Substitutions in a nanobody against desulfoferrodoxin

Target, desulfoferrodoxin from the Terrabacteria group: MAEPTFYHCNTCGTMVALLKKGGCDPSCCGEPMESLVAGSVDAAAEKHVPVVVEAEDGKHILVKVGAVEHPSLEEHYIEWIALAAEDKLFVRYLKPGDKPEAQFGKCCAKGATVYAYCNLHGLWKAEVEL

Starting nanobody, numbered sequentially: QVQLVESGGGLVQPGGSLRLSCAASGIEGGMLYAGWYRQAPGKQRELVARSFLGGEIDYADSVKGRFTISRDNDKSTVYLQMNSLKPEDTAVYYCNILARDEATGRYKSSWGQGTQVTVSS

This is the structural model for those sequences.
Amino acid sequence: MAEPTFYHCNTCGTMVALLKKGGCDPSCCGEPMESLVAGSVDAAAEKHVPVVVEAEDGKHILVKVGAVEHPSLEEHYIEWIALAAEDKLFVRYLKPGDKPEAQFGKCCAKGATVYAYCNLHGLWKAEVEL
Amino acid sequence: QVQLVESGGGLVQPGGSLRLSCAASGIEGGMLYAGWYRQAPGKQRELVARSFLGGEIDYADSVKGRFTISRDNDKSTVYLQMNSLKPEDTAVYYCNILARDEATGRYKSSWGQGTQVTVSS
């Protein structure tokens, strides 16, 4: 899927990625879930927009968050990085203390979008040509 | 719509110098990432140099000390100064820039069309 929709429950913090769009949006805790809009929170783009670089081996990419390294603190960190390709969705989960980066195989990243989710500043993305 | 135009390539003798330029248009704000890659016939594209907005710069081992990446943010342009050129540097050179597309507001990593560098007697 080229551009998945991510949803968040403002009550319990549950997040989902929508694998197939039907006629309805998901609900959680008795309320419609909020669709996450990349870049909708006013925060430093240079720390949040994921940057894709090619590894020297020619077989991997490294997604770094961001051009200036994002904090990785208990109260402020990147929770996950995702790569959405035409036929695949990959997600790498991070913990406080982890470097805000993730590796993915290059072979399936054509026309991909990369995502990063900050626990304080929401969803961010960049479109990638390889 | 983001467009990247490389220039500055050409034919040069071993030991010579060239300066490549890549001008970005249709972007809003700065270049979060700017890099140069090259591809010789029958080989995979490889990193030459990359510059992150935060000041971090990386070079391929094969070009360290000979090539210098730089940028002019006012002109939305990234440069590659290539000194002490060798026949092995012969390739098409591509720029790759991550910036916000001014028409859509989306961040996009884009490639230029390439500029040929040929090093031979």
């Amino acid at each position: 899927m080229a551009e998945p929709t991510f949803y968040h429950c403002n009550t319990c913090g549950t997040m989902v990625a929508l694998l197939k769009k039907g006629g309805c949006d998901p609900s959680c805790c008795g309320e419609p879930m909020e669709s996450l809009v990349a870049g909708s929170v006013d925060a430093a783009a240079e720390k949040h927009v994921p940057v894709v670089v090619e590894a020297e081996d020619g077989k991997h990419i490294l997604v770094k968050v961001g051009a200036v390294e994002h904090p990785s603190l208990e109260e402020h960190y990147i929770e996950w990085i995702a790569l959405a390709a035409e036929d695949k969705l990959f997600v790498r989960y991070l913990k406080p203390g982890d470097k805000p980066e993730a590796q993915f195989g290059k072979c399936c990243a054509k026309g991909a979008t990369v995502y990063a989710y900050c626990n304080l500043h929401g969803l961010w993305k960049a479109e990638v040509e390889l | 719509q983001v467009q990247l135009v490389e220039s500055g390539g050409g034919l040069v003798q071993p030991g010579g110098s060239l300066r490549l330029s890549c001008a970005a248009s249709g972007i809003e704000g700065g270049m979060l990432y700017a890099g140069w890659y090259r591809q010789a016939p029958g080989k995979q594209r490889e990193l030459v140099a990359r510059s992150f907005l935060g000041g971090e710069i990386d070079y391929a081992d094969s070009v360290k000390g000979r090539f210098t990446i730089s940028r002019d943010n006012d002109k939305s342009t990234v440069y590659l100064q290539m000194n002490s050129l060798k026949p092995e540097d012969t390739a098409v050179y591509y720029c790759n820039i991550l910036a916000r597309d001014e028409a859509t507001g989306r961040y996009k990593s884009s490639w230029g069309q390439g500029t040929q560098v040929t090093v031979s007697s």

All structures and binding effects here come from computation rather than measurement.

1. L53Y changes a CDR2 leucine that only grazes target E46 and A67. The variant is a better predicted binder and becomes the working design. The tyrosine rests against E46, in a target helix, while binder E56 loses its salt bridge to target K64. The ring's longer reach may account for the gain in this setting.

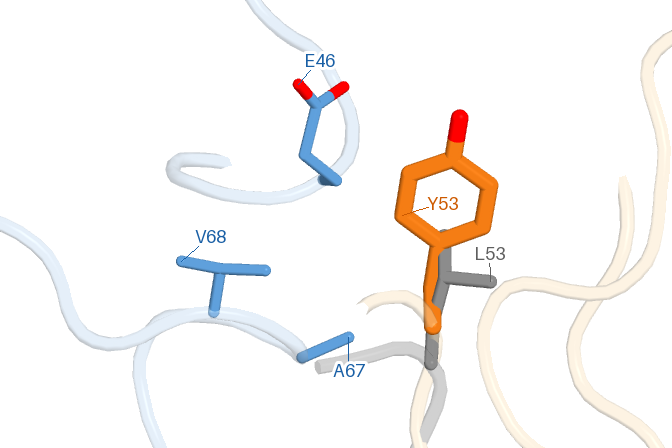
L53Y near target E46, A67 and V68, with the old side chain gray, the new one orange and target residues blue. Here and below, any dashes link polar atoms that lie close in one sampled model; the text goes by what most predictions agree on, which may be fewer bonds.

2. Y107S replaces a CDR3 tyrosine that lies against target A45, V49 and A126 and forms a backbone hydrogen bond with target E127. This is predicted to be very harmful. No reliable binding pose emerges. Serine could still make the backbone bond, so the likely problem is losing the ring that covers those nonpolar residues.

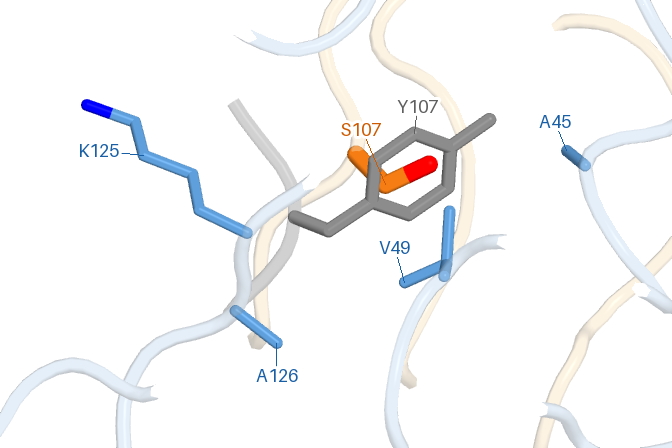
Y107S with target A45, V49, K125 and A126.

3. G54Y/Y107L/S109T alters the same tyrosine, a CDR2 glycine that brushes target V68, and a CDR3 serine that bonds backbone to backbone with target E127. The result is a much poorer predicted binder, with no dependable placement on the target. Leucine may be an inadequate stand-in for the ring at 107, but either other substitution could also be responsible.

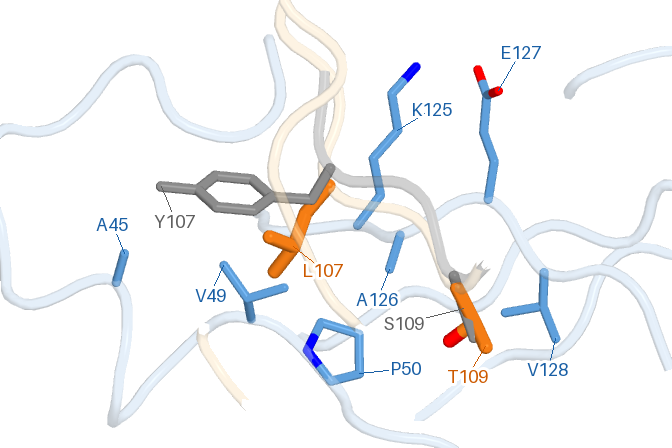
Y107L and S109T, laid onto the earlier design's pose, with target A45, V49, P50 and K125 to V128.

4. Y53P swaps out the tyrosine resting against target E46. It is predicted to be strongly harmful. Proline contacts target A67 instead, a shift that explains little by itself. Since proline restricts the backbone and lacks an amide hydrogen, it may distort CDR2.

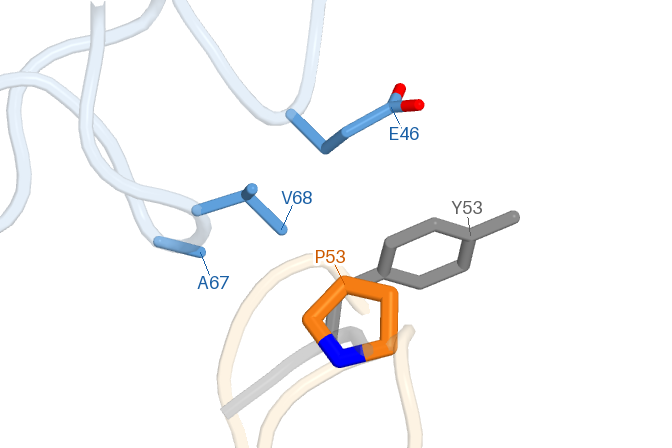
Y53P beside target E46, A67 and V68.

5. Y33T/R106D/K108R touches CDR1 and CDR3. Binder Y33 covers target V51 and V53, R106 forms a salt bridge with target E127 while sitting near the like-charged K125, and K108 leans on E127. This variant is a better predicted binder and takes over as the working design. T33 keeps only V51, D106 sits close to the like-charged E127, and R108 now provides the salt bridge to that glutamate. Target E54 trades its salt bridge with binder R45 for one with R50, plus a hydrogen bond from Y37. The rearranged charge pairs may outweigh the new repulsion, though no single substitution can be credited.

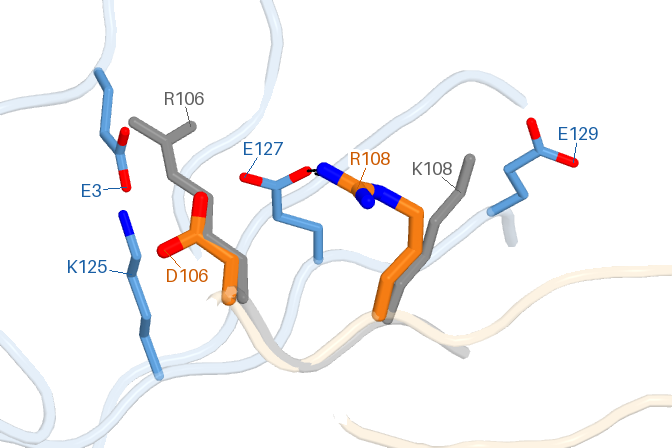
R106D and K108R with target E3, K125, E127 and E129.

6. L32F/R50L/L98R involves all three CDRs. Binder L32 nestles against target A45, E46 and V49, R50 touches target V53 and pairs with E54, and L98 contacts target V51. The combination is predicted to be very harmful, and its pose is too uncertain to read. A charge beside V51 or extra bulk at 32 could each disrupt the nonpolar fit.

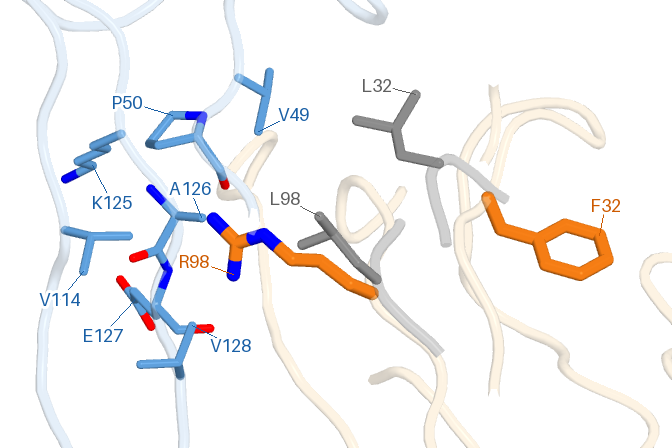
L98R and L32F, overlaid on the earlier design's pose, with target V49, P50, V114 and K125 to V128.

7. R50Y alone replaces the CDR2 arginine that contacts target V53 and E54. It is predicted to be harmless, though no improvement, so the working design keeps arginine. Tyrosine retains V53, binder R45 resumes the salt bridge to target E54, and binder Y37 shifts its hydrogen bond to that residue's backbone. Binder F52 loses target V53, and R108 loses its bridge to target E127. Having R45 as an alternative partner for E54 may make the charge at 50 dispensable.

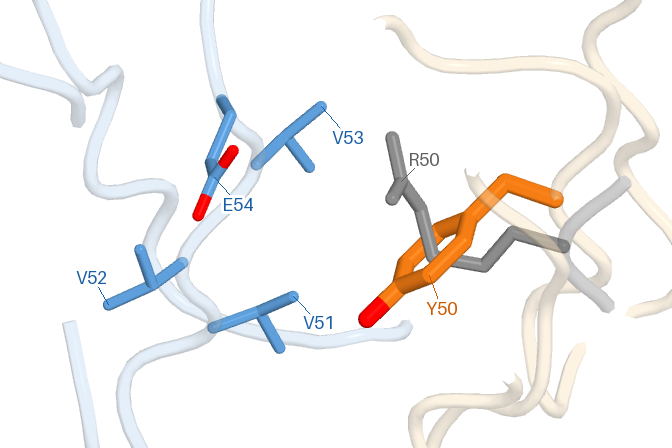
R50Y along target V51, V52, V53 and E54.

8. L32M/R108Y/S109F changes the leucine against target A45, E46 and V49, the arginine paired with target E127, and the serine that bonds to the E127 backbone and touches target V128. Together they give a far poorer predicted binder. The complex cannot be modelled with confidence. Adjacent aromatic rings might hinder CDR3 from lying along the target strand, but the methionine's part is unknown.

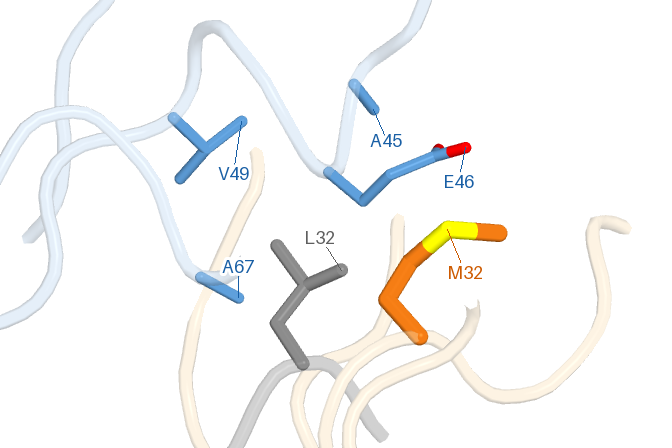
L32M near target A45, E46, V49 and A67.

9. L32I/R50H/L98I replaces the leucine at target A45, E46 and V49, the arginine at target V53 and E54, and the leucine at target V51. These substitutions are predicted to be very harmful. I32 reaches only A45, while H50 keeps V53 and I98 keeps V51. Binder R45 takes over the E54 salt bridge, and binder S109 loses target V128. Isoleucine branches closer to the backbone than leucine and may fit poorly at 32, although that effect is not isolated.

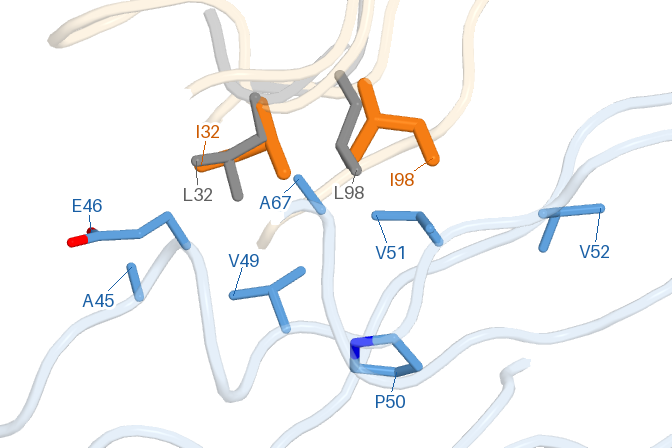
L32I and L98I with target A45, E46, V49 to V52 and A67.

10. F52D/Y53K/G54K rewrites a stretch of CDR2 where F52 covers target V53 and A67, Y53 meets target E46, and G54 skims target V68. The variant is a much poorer predicted binder. D52 only grazes A67 and V68, K53 makes no lasting contact, and K54 lies against V68. Binder Y37 and R50 let go of target E54, which pairs with R45 instead. Charged side chains probably suit this largely nonpolar surface badly.

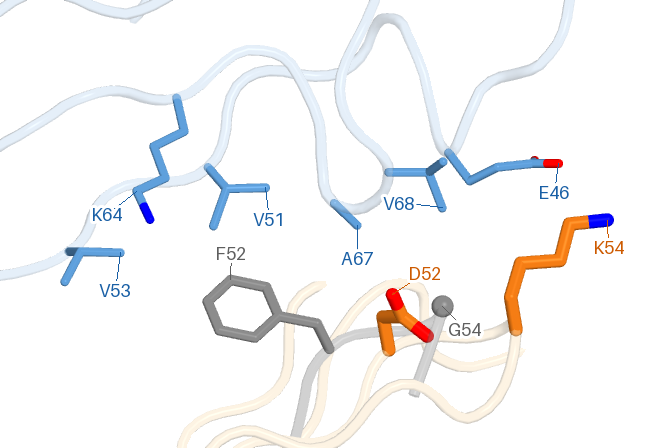
F52D and G54K with target E46, V51, V53, K64, A67 and V68.

11. S109K lengthens the CDR3 residue that touches target V128 and bonds to the backbone of target E127. This is predicted to be highly harmful. Lysine keeps that bond and adds another to the backbone of target V52, but loses V128. A long, charged side chain may be costly where the two backbones run close, even with an extra hydrogen bond.

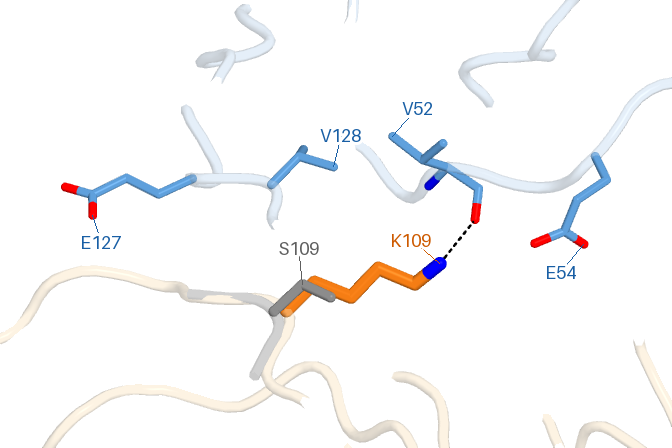
S109K among target V52, E54, E127 and V128.

12. T33F/R50V/Y53N replaces the threonine on target V51, the arginine on target V53 and E54, and the tyrosine on target E46. The set is predicted to be harmless but brings no gain, and it is not carried forward. F33 covers both V51 and V53, V50 has no stable contact, and N53 just brushes target E46 and A67. Binder R45 again pairs with E54. The ring at 33 may make up for the coverage lost at 50.

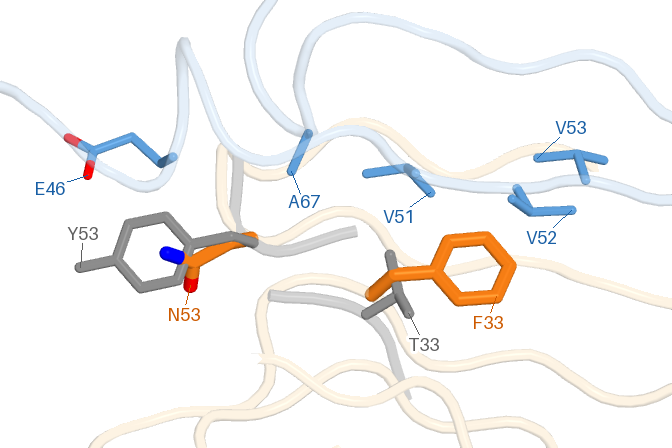
T33F and Y53N with target E46, V51, V52, V53 and A67.

13. F52Y adds a hydroxyl to the CDR2 ring that lies against target V53 and A67. Predicted binding is essentially unchanged, and phenylalanine stays. Tyrosine keeps A67 but loses V53, suggesting that an aromatic ring here need not touch both.

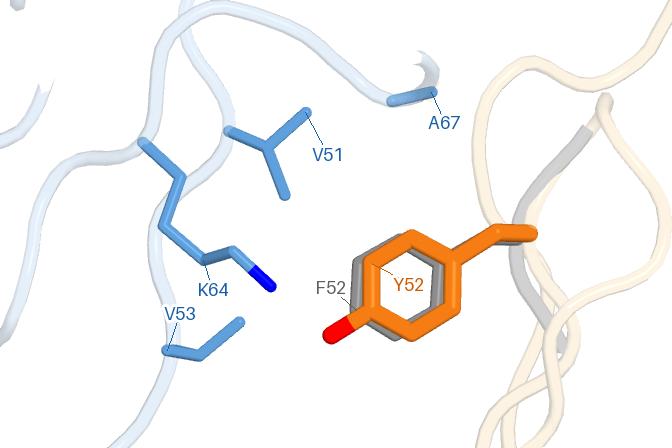
F52Y near target V51, V53, K64 and A67.

14. Y53S shrinks the side chain in contact with target E46. It is predicted to be harmless, with no advantage over the working design. Serine only skims target E46, A67 and V68. The ring therefore looks dispensable, which supports a backbone explanation for the proline result.

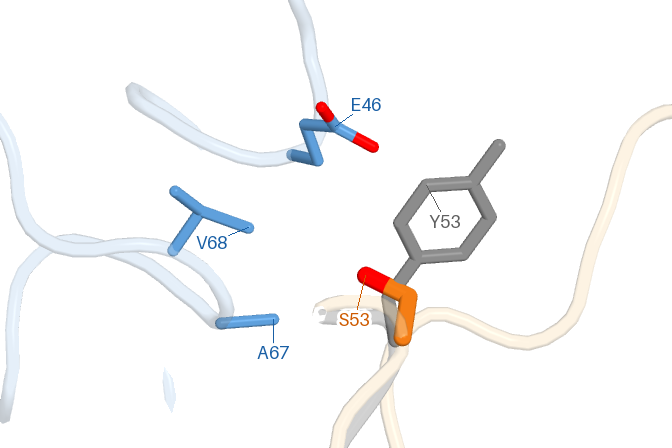
Y53S beside target E46, A67 and V68.

15. Y53L restores the starting leucine in place of the tyrosine against target E46. This too is predicted to be harmless, and the working design is unchanged. Leucine again only grazes target E46 and A67. Tyrosine's advantage in variant 1 may depend on the surrounding sequence, but the contacts do not show why it fades.

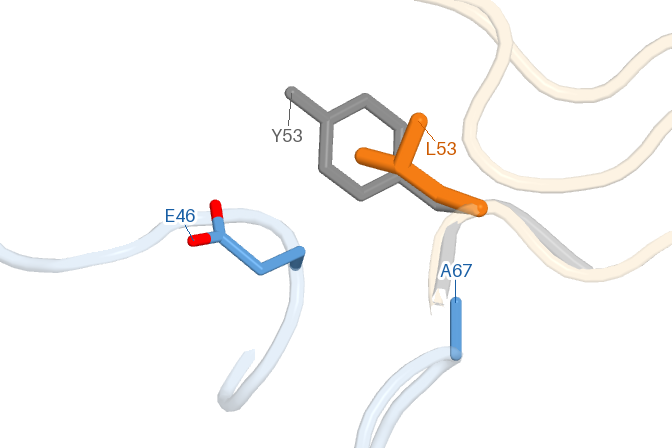
Y53L beside target E46 and A67.

16. R108Y by itself replaces the CDR3 arginine that lies along target E127 and forms a salt bridge with it. The variant is a far poorer predicted binder. No trustworthy pose is found, so this substitution could suffice to explain variant 8. Position 108 probably needs a flexible, positive side chain near E127, especially with binder D106 close by. The salt bridge alone is unlikely to be the whole reason, since variant 7 loses it without a predicted penalty.

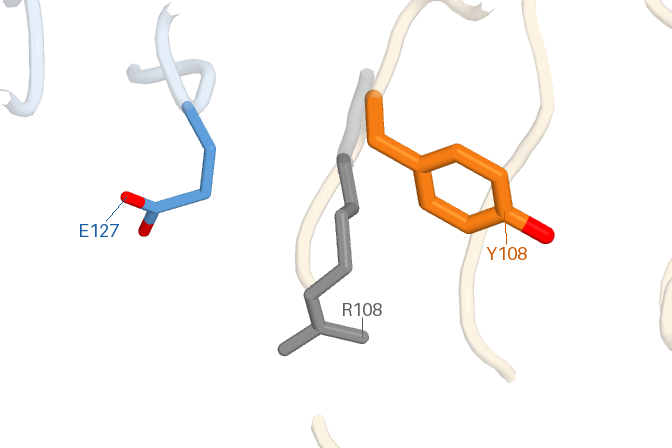
R108Y next to target E127.

The best design overall is variant 5, which carries Y33T/L53Y/R106D/K108R. It is a much better predicted binder than the starting nanobody, and its interface is modelled with confidence.

Final sequence: QVQLVESGGGLVQPGGSLRLSCAASGIEGGMLTAGWYRQAPGKQRELVARSFYGGEIDYADSVKGRFTISRDNDKSTVYLQMNSLKPEDTAVYYCNILARDEATGDYRSSWGQGTQVTVSS

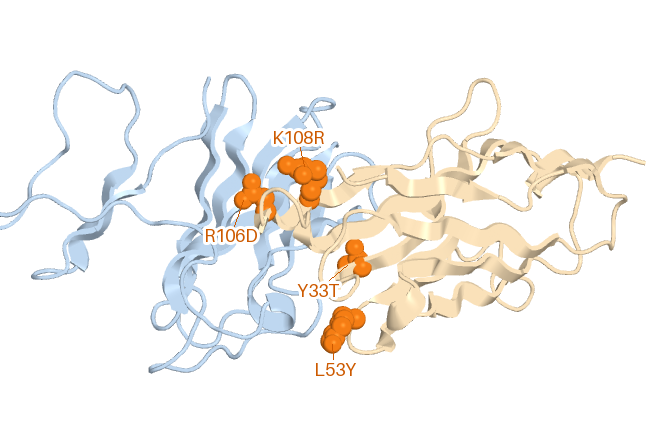
The whole final complex, with the target pale blue, the binder pale orange and side chains that differ from the start as orange spheres.

For this target, the predictions favor a CDR3 that lies backbone to backbone with the strand around target E127. The clearest preferences are tyrosine at binder 107 over target A45, V49 and A126, arginine at 108 beside target E127 (lysine also gives a bound pose), and a small serine at 109 against target V128. Serine at 107, tyrosine at 108 and lysine at 109 are each predicted to be very harmful on their own.

Around that strand, the predictions favor nonpolar cover for target V49, V51, V53 and A67, supplied by leucines at binder 32 and 98 and an aromatic ring at 52. The case for the leucines is less certain, because they are only changed in combinations. Target E54 usually pairs with an arginine, and either binder R45 or R50 can serve. Binder positions 33, 50 and 53 accept a range of side chains, but the predictions argue against proline at 53 and a run of charges across 52 to 54.